# Designing a minibinder against a streptococcal DeoR regulator

The target is a DeoR-family transcriptional regulator from Streptococcus, possibly a single domain of the protein. Its site combines helical surface with neighbouring strands and loops, and the binder is a helical miniprotein of 82 residues.

Target sequence: MIVKKAAEMIDYGDIIFIDAGTTTELLLEHLDHSKLTVVTNSIHHAAKLVDKNLQTLIIGGYVKNATDASVGQLAVSQLRQLNFDKAFIGMNGIDHSFLTTPDTEEAAIKKTVMDNAQRTYVLADDSKIGQTSFVKVERLEAVTIITNRSDSILLKEIKKKTKVIEV

Starting binder: MTKAEQELEKYLPIMRKLMKQNGYSEEEFQALEKFLREELAKRASLPLDEQKLFIYQALASASNPEVLQMFIEEQSKKFANN

Predicted complex (target, then binder):
């Protein structure tokens, strides 16, 4: 449901960034636009996108064995040169004020993409609401959050600060 | 065929398509393919996960010529002959 709603935000001819991660991996199954260009730092996402005959740009750098995603200053410097129409970013924790993730290298990638995207959609189920991880990535106000419906009091407070799409 | 060689064969067609999409010639792809086969053979005694990581770093480098050149230089140095 979250990824189907995310796919609805993509317009014909967009240049989009898709983050590494299991949630964003599911988004790939819903991409069917013939003129879409997809940028990613995920090895496995890039391979799937090429197999789908989508125009694909992979961001090089140091590949982390555990996630098979490129990180580090080489990856960041390439991303700084790019403008995205939309970005689809995973997140490990969303608290009262911040989007947070545990790894500093992955946080730098996410922050750089957010800085260069016209619109950023954070894809996170409700289990991430109320979690705070080690690294602050960005303030809630900078993104639109796509999450599942819940009765969370914190989610009600977050909706006062930024757009939340509940699916 | 070793498991690492099987992994390279899985990803070579993907690398070819990706490189074509990003403006590389067929000759440039074939040069990279030759390099990867030679360098993977030198790495045969390493753990399988390290052999796979070599392949993934090659793919990650394939969209940008400067990054690809850096990858080639760095990997060549690890096993250079005296």
């Amino acid at each position: 449901m979250i990824v189907k709603k995310a796919a609805e935000m993509i317009d014909y001819g967009d240049i989009i960034f898709i983050d590494a991660g299991t949630t964003t991996e599911l988004l790939l199954e819903h991409l069917d636009h013939s003129k879409l260009t997809v940028v990613t730092n995920s090895i496995h996402h890039a391979a799937k996108l090429v197999d789908k005959n989508l125009q694909t740009l992979i961001i090089g750098g140091y590949v982390k064995n555990a996630t098979d995603a490129s990180v580090g200053q080489l990856a960041v410097s390439q991303l700084r040169q790019l403008n995205f129409d939309k970005a689809f970013i995973g997140m490990n924790g969303i608290d009262h004020s911040f989007l947070t993730t545990p790894d500093t290298e992955e946080a730098a990638i996410k922050k750089t993409v957010m800085d260069n995207a016209q619109r950023t959609y954070v894809l996170a189920d409700d289990s991430k609401i109320g979690q705070t991880s080690f690294v602050k990535v960005e303030r809630l106000e900078a993104v639109t959050i796509i999450t599942n419906r819940s009765d969370s009091i914190l989610l009600k407070e977050i909706k006062k600060k930024t757009k939340v799409i509940e699916v | 065929m070793t498991k690492a060689e099987q992994e390279l064969e899985k990803y070579l067609p993907i690398m070819r398509k990706l490189m074509k999409q990003n403006g590389y010639s067929e000759e440039e792809f074939q040069a990279l393919e030759k390099f990867l086969r030679e360098e993977l053979a030198k790495r045969a005694s390493l753990p399988l996960d390290e052999q796979k990581l070599f392949i993934y770093q090659a793919l990650a480098s394939a969209s940008n010529p400067e990054v690809l050149q850096m990858f080639i230089e760095e990997q060549s140095k690890k096993f250079a002959n005296n």

All structures and binding effects here are computed, and none is an experimental finding. Each variant makes one replacement in the current lead, the best design so far, and is compared with it.

## Helix 1 and the loop after helix 3

Does I14L leave the binder's affinity intact?

Prediction: Yes, affinity is about the same, and the starting design stays the lead. In binder helix 1, leucine packs against the target's A47 and V50 just as isoleucine does. The binder shifts, gaining contacts along helix 1, including a salt bridge from its K17 to target D51, while losing some along helix 3. These changes may offset each other.

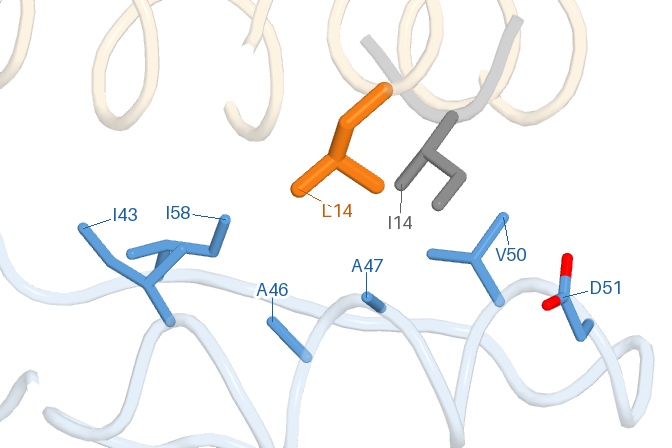
I14L near target A47, V50 and D51, with the old side chain in gray, the new one in orange and target residues in blue. The close-ups each come from a single predicted structure, whose polar contacts are dashed; the text counts only contacts that most of the models share.

Does S63L improve the fit with the target?

Prediction: No, binding worsens greatly. The binder's S63, in the loop after helix 3, rests against target L57 and I58 and hydrogen-bonds to the I58 backbone. With leucine, no reliable bound arrangement emerges, so its contacts are unknown. A bulky side chain with no hydroxyl probably suits this spot poorly.

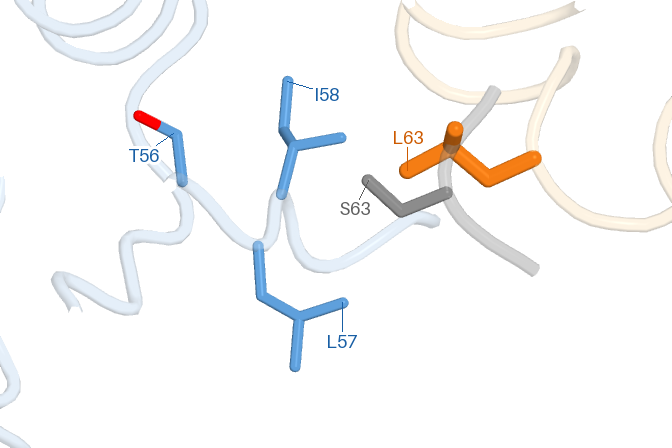
S63L beside target T56, L57 and I58.

Does the binder bind better with Q21E?

Prediction: No, worse. Q21 in binder helix 1 hydrogen-bonds to the backbone of target L54 and T56 and lies against Q55, whereas glutamate only grazes T56. Glutamine's amide can both donate and accept hydrogen bonds. A carboxylate only accepts, which may explain the loss.

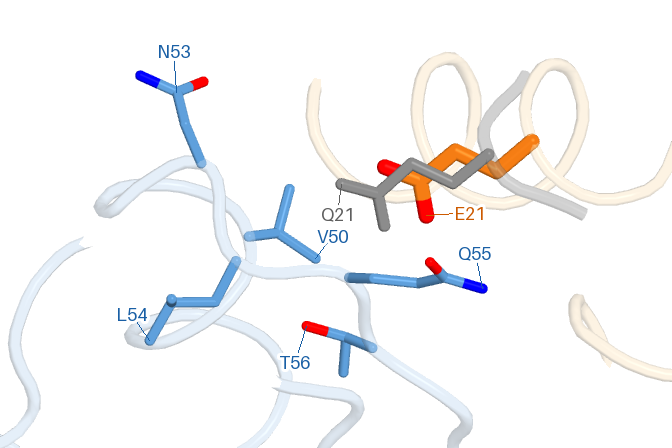
Q21E near target L54, Q55 and T56.

## Around the target's L57 and I58

Is the binder worse after L59Y?

Prediction: Yes, it binds far worse. L59 in binder helix 3 scarcely reaches target I43 and I58. Tyrosine packs against I43 and A47 and hydrogen-bonds to the A47 backbone, so the contacts alone do not explain the drop. One possibility is that its hydroxyl is costly to accommodate in this nonpolar patch.

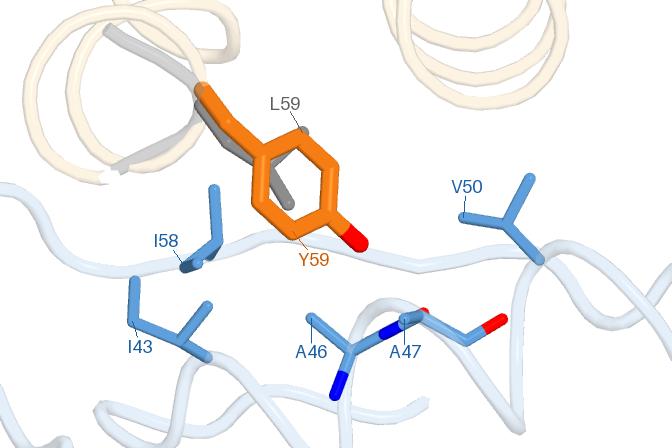
L59Y among target I43, A46, A47 and I58.

Does N22H leave affinity intact?

Prediction: Affinity actually increases, and this variant becomes the current lead. At this helix 1 position, histidine keeps asparagine's hydrogen bond to the target's T56 backbone and adds packing against L57. The ring seems to supply both a polar group and a flat packing surface, although binder S63 stops packing against target I58.

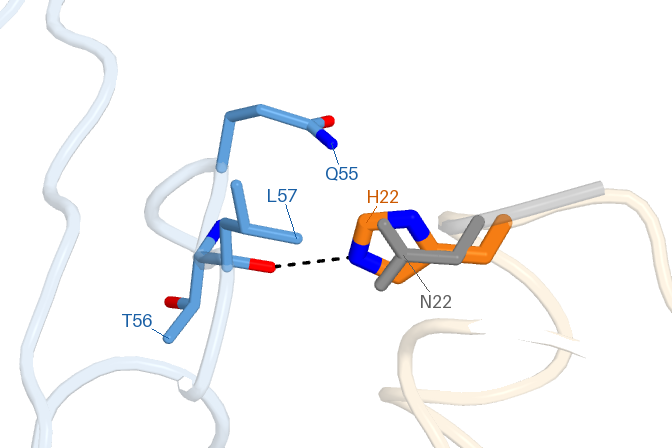
N22H beside target Q55, T56 and L57.

Does S63N make the interface more complementary?

Prediction: No, binding worsens. Asparagine keeps the hydrogen bond to the target's I58 backbone but packs against I58 instead of L57, and binder L59 gains contact with target I43. Since both larger residues fare worse than serine, space at this loop position is probably limited.

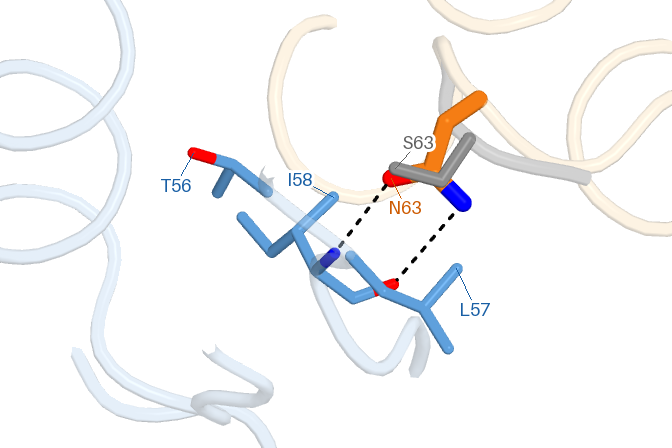
S63N beside target T56, L57 and I58.

## The face opposite the target's A47

Does the binder hold the target better with I14F?

Prediction: No, far worse. Phenylalanine still touches target A47 but trades V50 for D51, setting a nonpolar ring beside a charged group. That likely mismatch comes with gains elsewhere that do not make up for it: binder Y11 hydrogen-bonds to target H44, and binder L59 meets target I43.

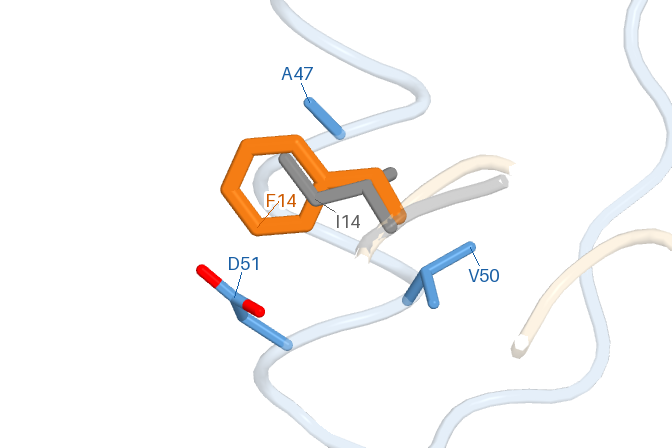
I14F near target A47, V50 and D51.

Is the binder worse than the current lead after I14M?

Prediction: Yes, it binds far worse. Methionine keeps the contacts with target A47 and V50, and binder S63 loses its packing against target L57, which hardly accounts for so large a drop. Position 14 may favor compact, branched side chains, as isoleucine and leucine both are.

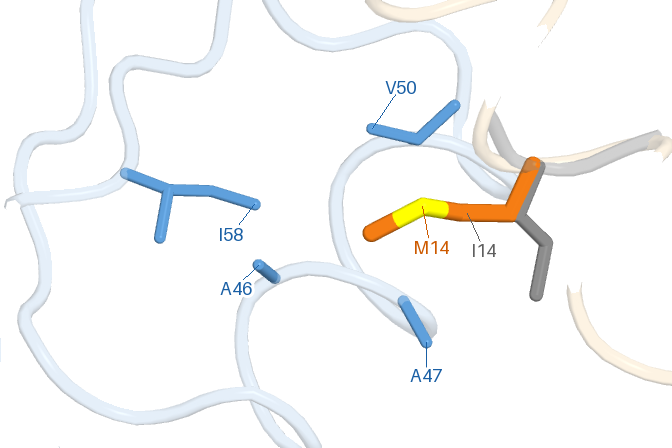
I14M near target A46, A47, V50 and I58.

Is affinity preserved with Y11L?

Prediction: Yes, it is about the same, and the lead is unchanged. Y11 in binder helix 1 packs against target A47, which leucine only brushes. Meanwhile, binder S63 and V67 gain contacts with target I58 and Q78, respectively, perhaps compensating. The tyrosine appears dispensable in this design.

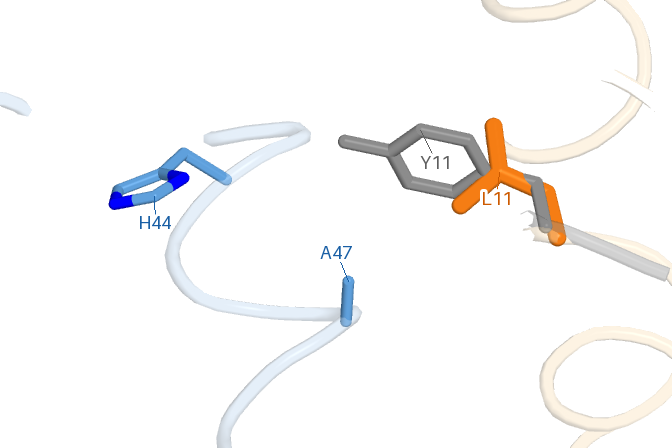
Y11L near target H44 and A47.

## Along helix 3

Does D49E improve complementarity with the target?

Prediction: No, binding is essentially unchanged. The binder's aspartate makes only glancing contact with target N65, and glutamate does the same with A66. Lengthening the side chain while keeping its charge seems to matter little at this edge of the interface.

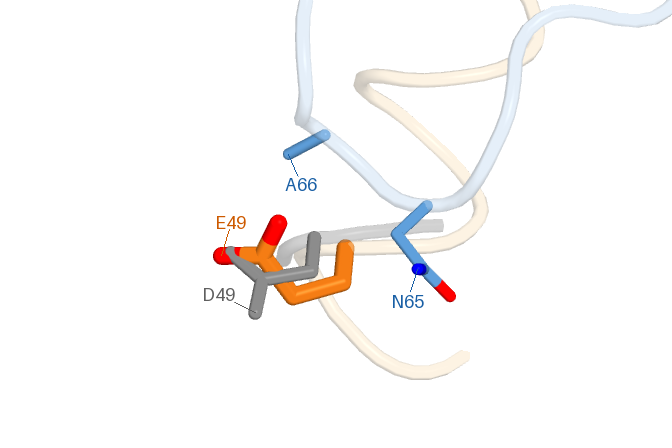
D49E near target N65 and A66.

Does the binder bind better with L59I?

Prediction: No, about the same, so leucine stays. Isoleucine packs against target I43, where leucine only skims I43 and I58. Rearranging a nonpolar side chain of the same size apparently adds too little to matter.

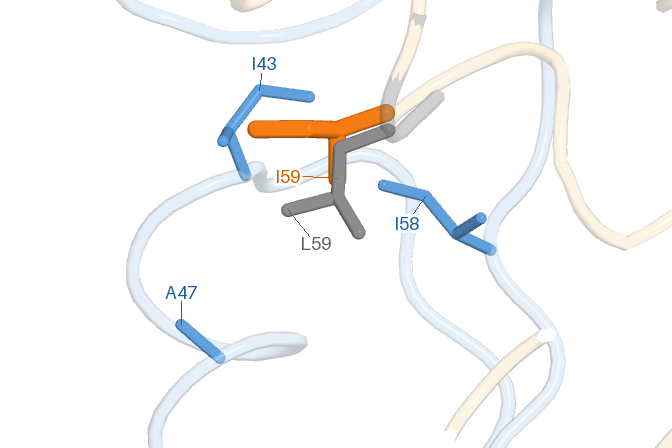
L59I near target I43, A47 and I58.

Is the binder worse after Q57L?

Prediction: Yes, it binds worse. Both side chains at binder position 57 pack against target V63, and binder S63 regains contact with target I58. The contacts offer no clear explanation, though glutamine's polar tip may suit these surroundings better.

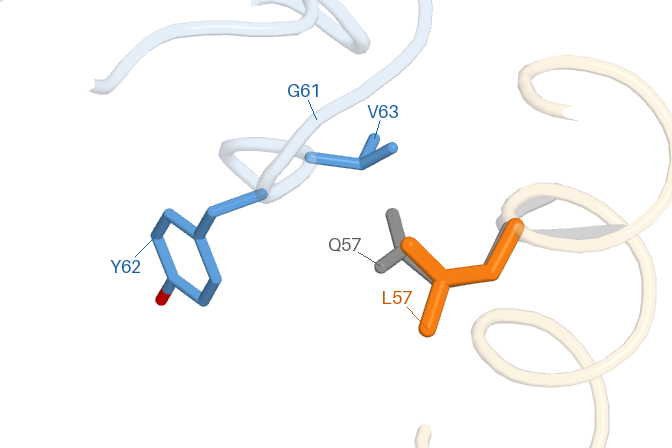
Q57L beside target G61, Y62 and V63.

## The target backbone from L54 to T56

Does H22K leave affinity intact?

Prediction: No, affinity drops. Lysine gives up histidine's hydrogen bond to the target's T56 backbone and only grazes L57, although binder S63 picks up contact with target I58. A long, flexible chain seems less able to hold the bond that both asparagine and histidine make.

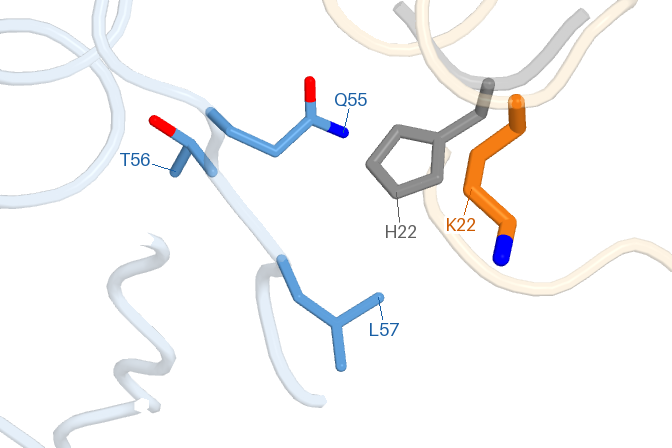
H22K beside target Q55, T56 and L57.

Does Q21D improve the fit at the interface?

Prediction: No, binding worsens. Aspartate makes no lasting contact with the target, forfeiting glutamine's hydrogen bonds to the L54 and T56 backbone and its packing against Q55. Binder S63 also loses contact with target L57. Together with Q21E, this suggests that the position needs a neutral hydrogen-bond donor.

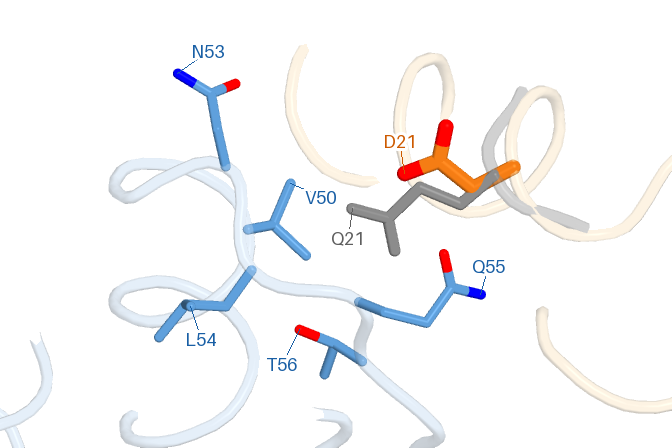
Q21D near target L54, Q55 and T56.

## Helix 3 opposite the target's I43 and Y62

Does the binder bind better with L59F?

Prediction: Yes, better, and the replacement joins N22H in the current lead. Phenylalanine packs against target I43, A46, A47 and I58, a patch that leucine hardly reaches, and binder Y11 gains contact with target I43. The ring probably fills nonpolar space. The contrast with tyrosine points to the hydroxyl as the liability, although L59Y was made before N22H was present.

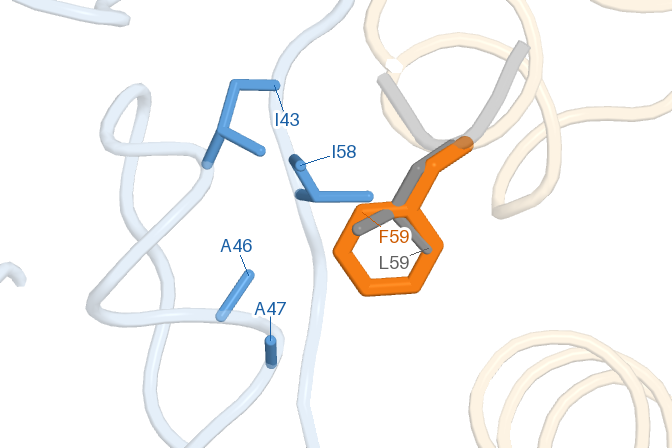
L59F among target I43, A46, A47 and I58.

Is the binder worse than the current lead after L53R?

Prediction: No, it binds better, and the replacement is kept. The binder's leucine packs against target V63, whereas arginine lies against Y62 and hydrogen-bonds to Y62 and N65. Binder Y56 now meets target V63 and D68, and binder Q57 hydrogen-bonds to the V63 backbone. Arginine's reach and polar tip appear to suit these target side chains.

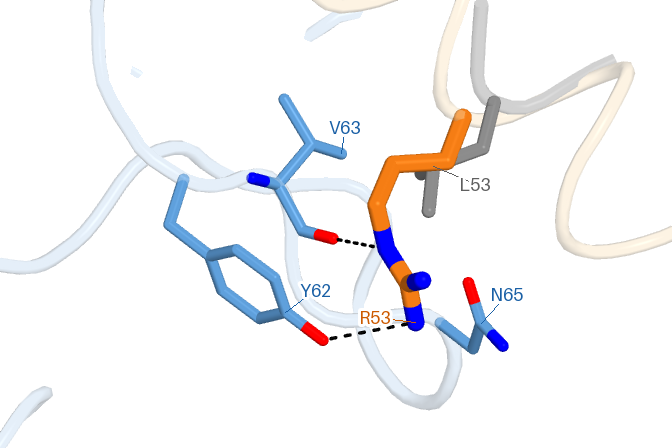
L53R beside target Y62, V63 and N65.

## What the target wants from a binder

The best design combines N22H, L59F and L53R. It is predicted to bind far better than the starting design, with a confidently modelled interface.

Final binder: MTKAEQELEKYLPIMRKLMKQHGYSEEEFQALEKFLREELAKRASLPLDEQKRFIYQAFASASNPEVLQMFIEEQSKKFANN

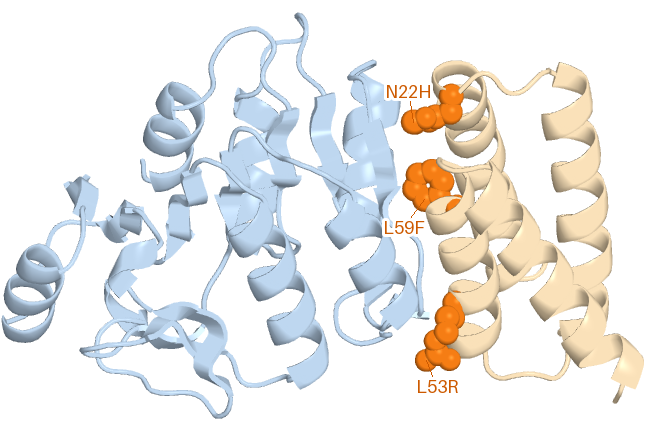
The final complex, with the target in pale blue, the binder in pale orange and side chains that differ from the start as orange spheres.

The predictions favor nonpolar packing around the target's I43, A46, A47, V50 and I58, with a branched aliphatic residue at binder position 14 and phenylalanine at 59. Along the target backbone from L54 to I58, they favor well-placed hydrogen-bonding groups: glutamine at binder position 21, histidine at 22 and a small serine at 63. Near the target's Y62, V63 and N65, they favor arginine at binder position 53 and glutamine at 57. Binder positions 11 and 49 tolerate the one replacement tried at each.

The predictions count against phenylalanine or methionine at binder position 14, acidic residues at 21, lysine at 22, leucine at 57, tyrosine at 59 and larger side chains at 63.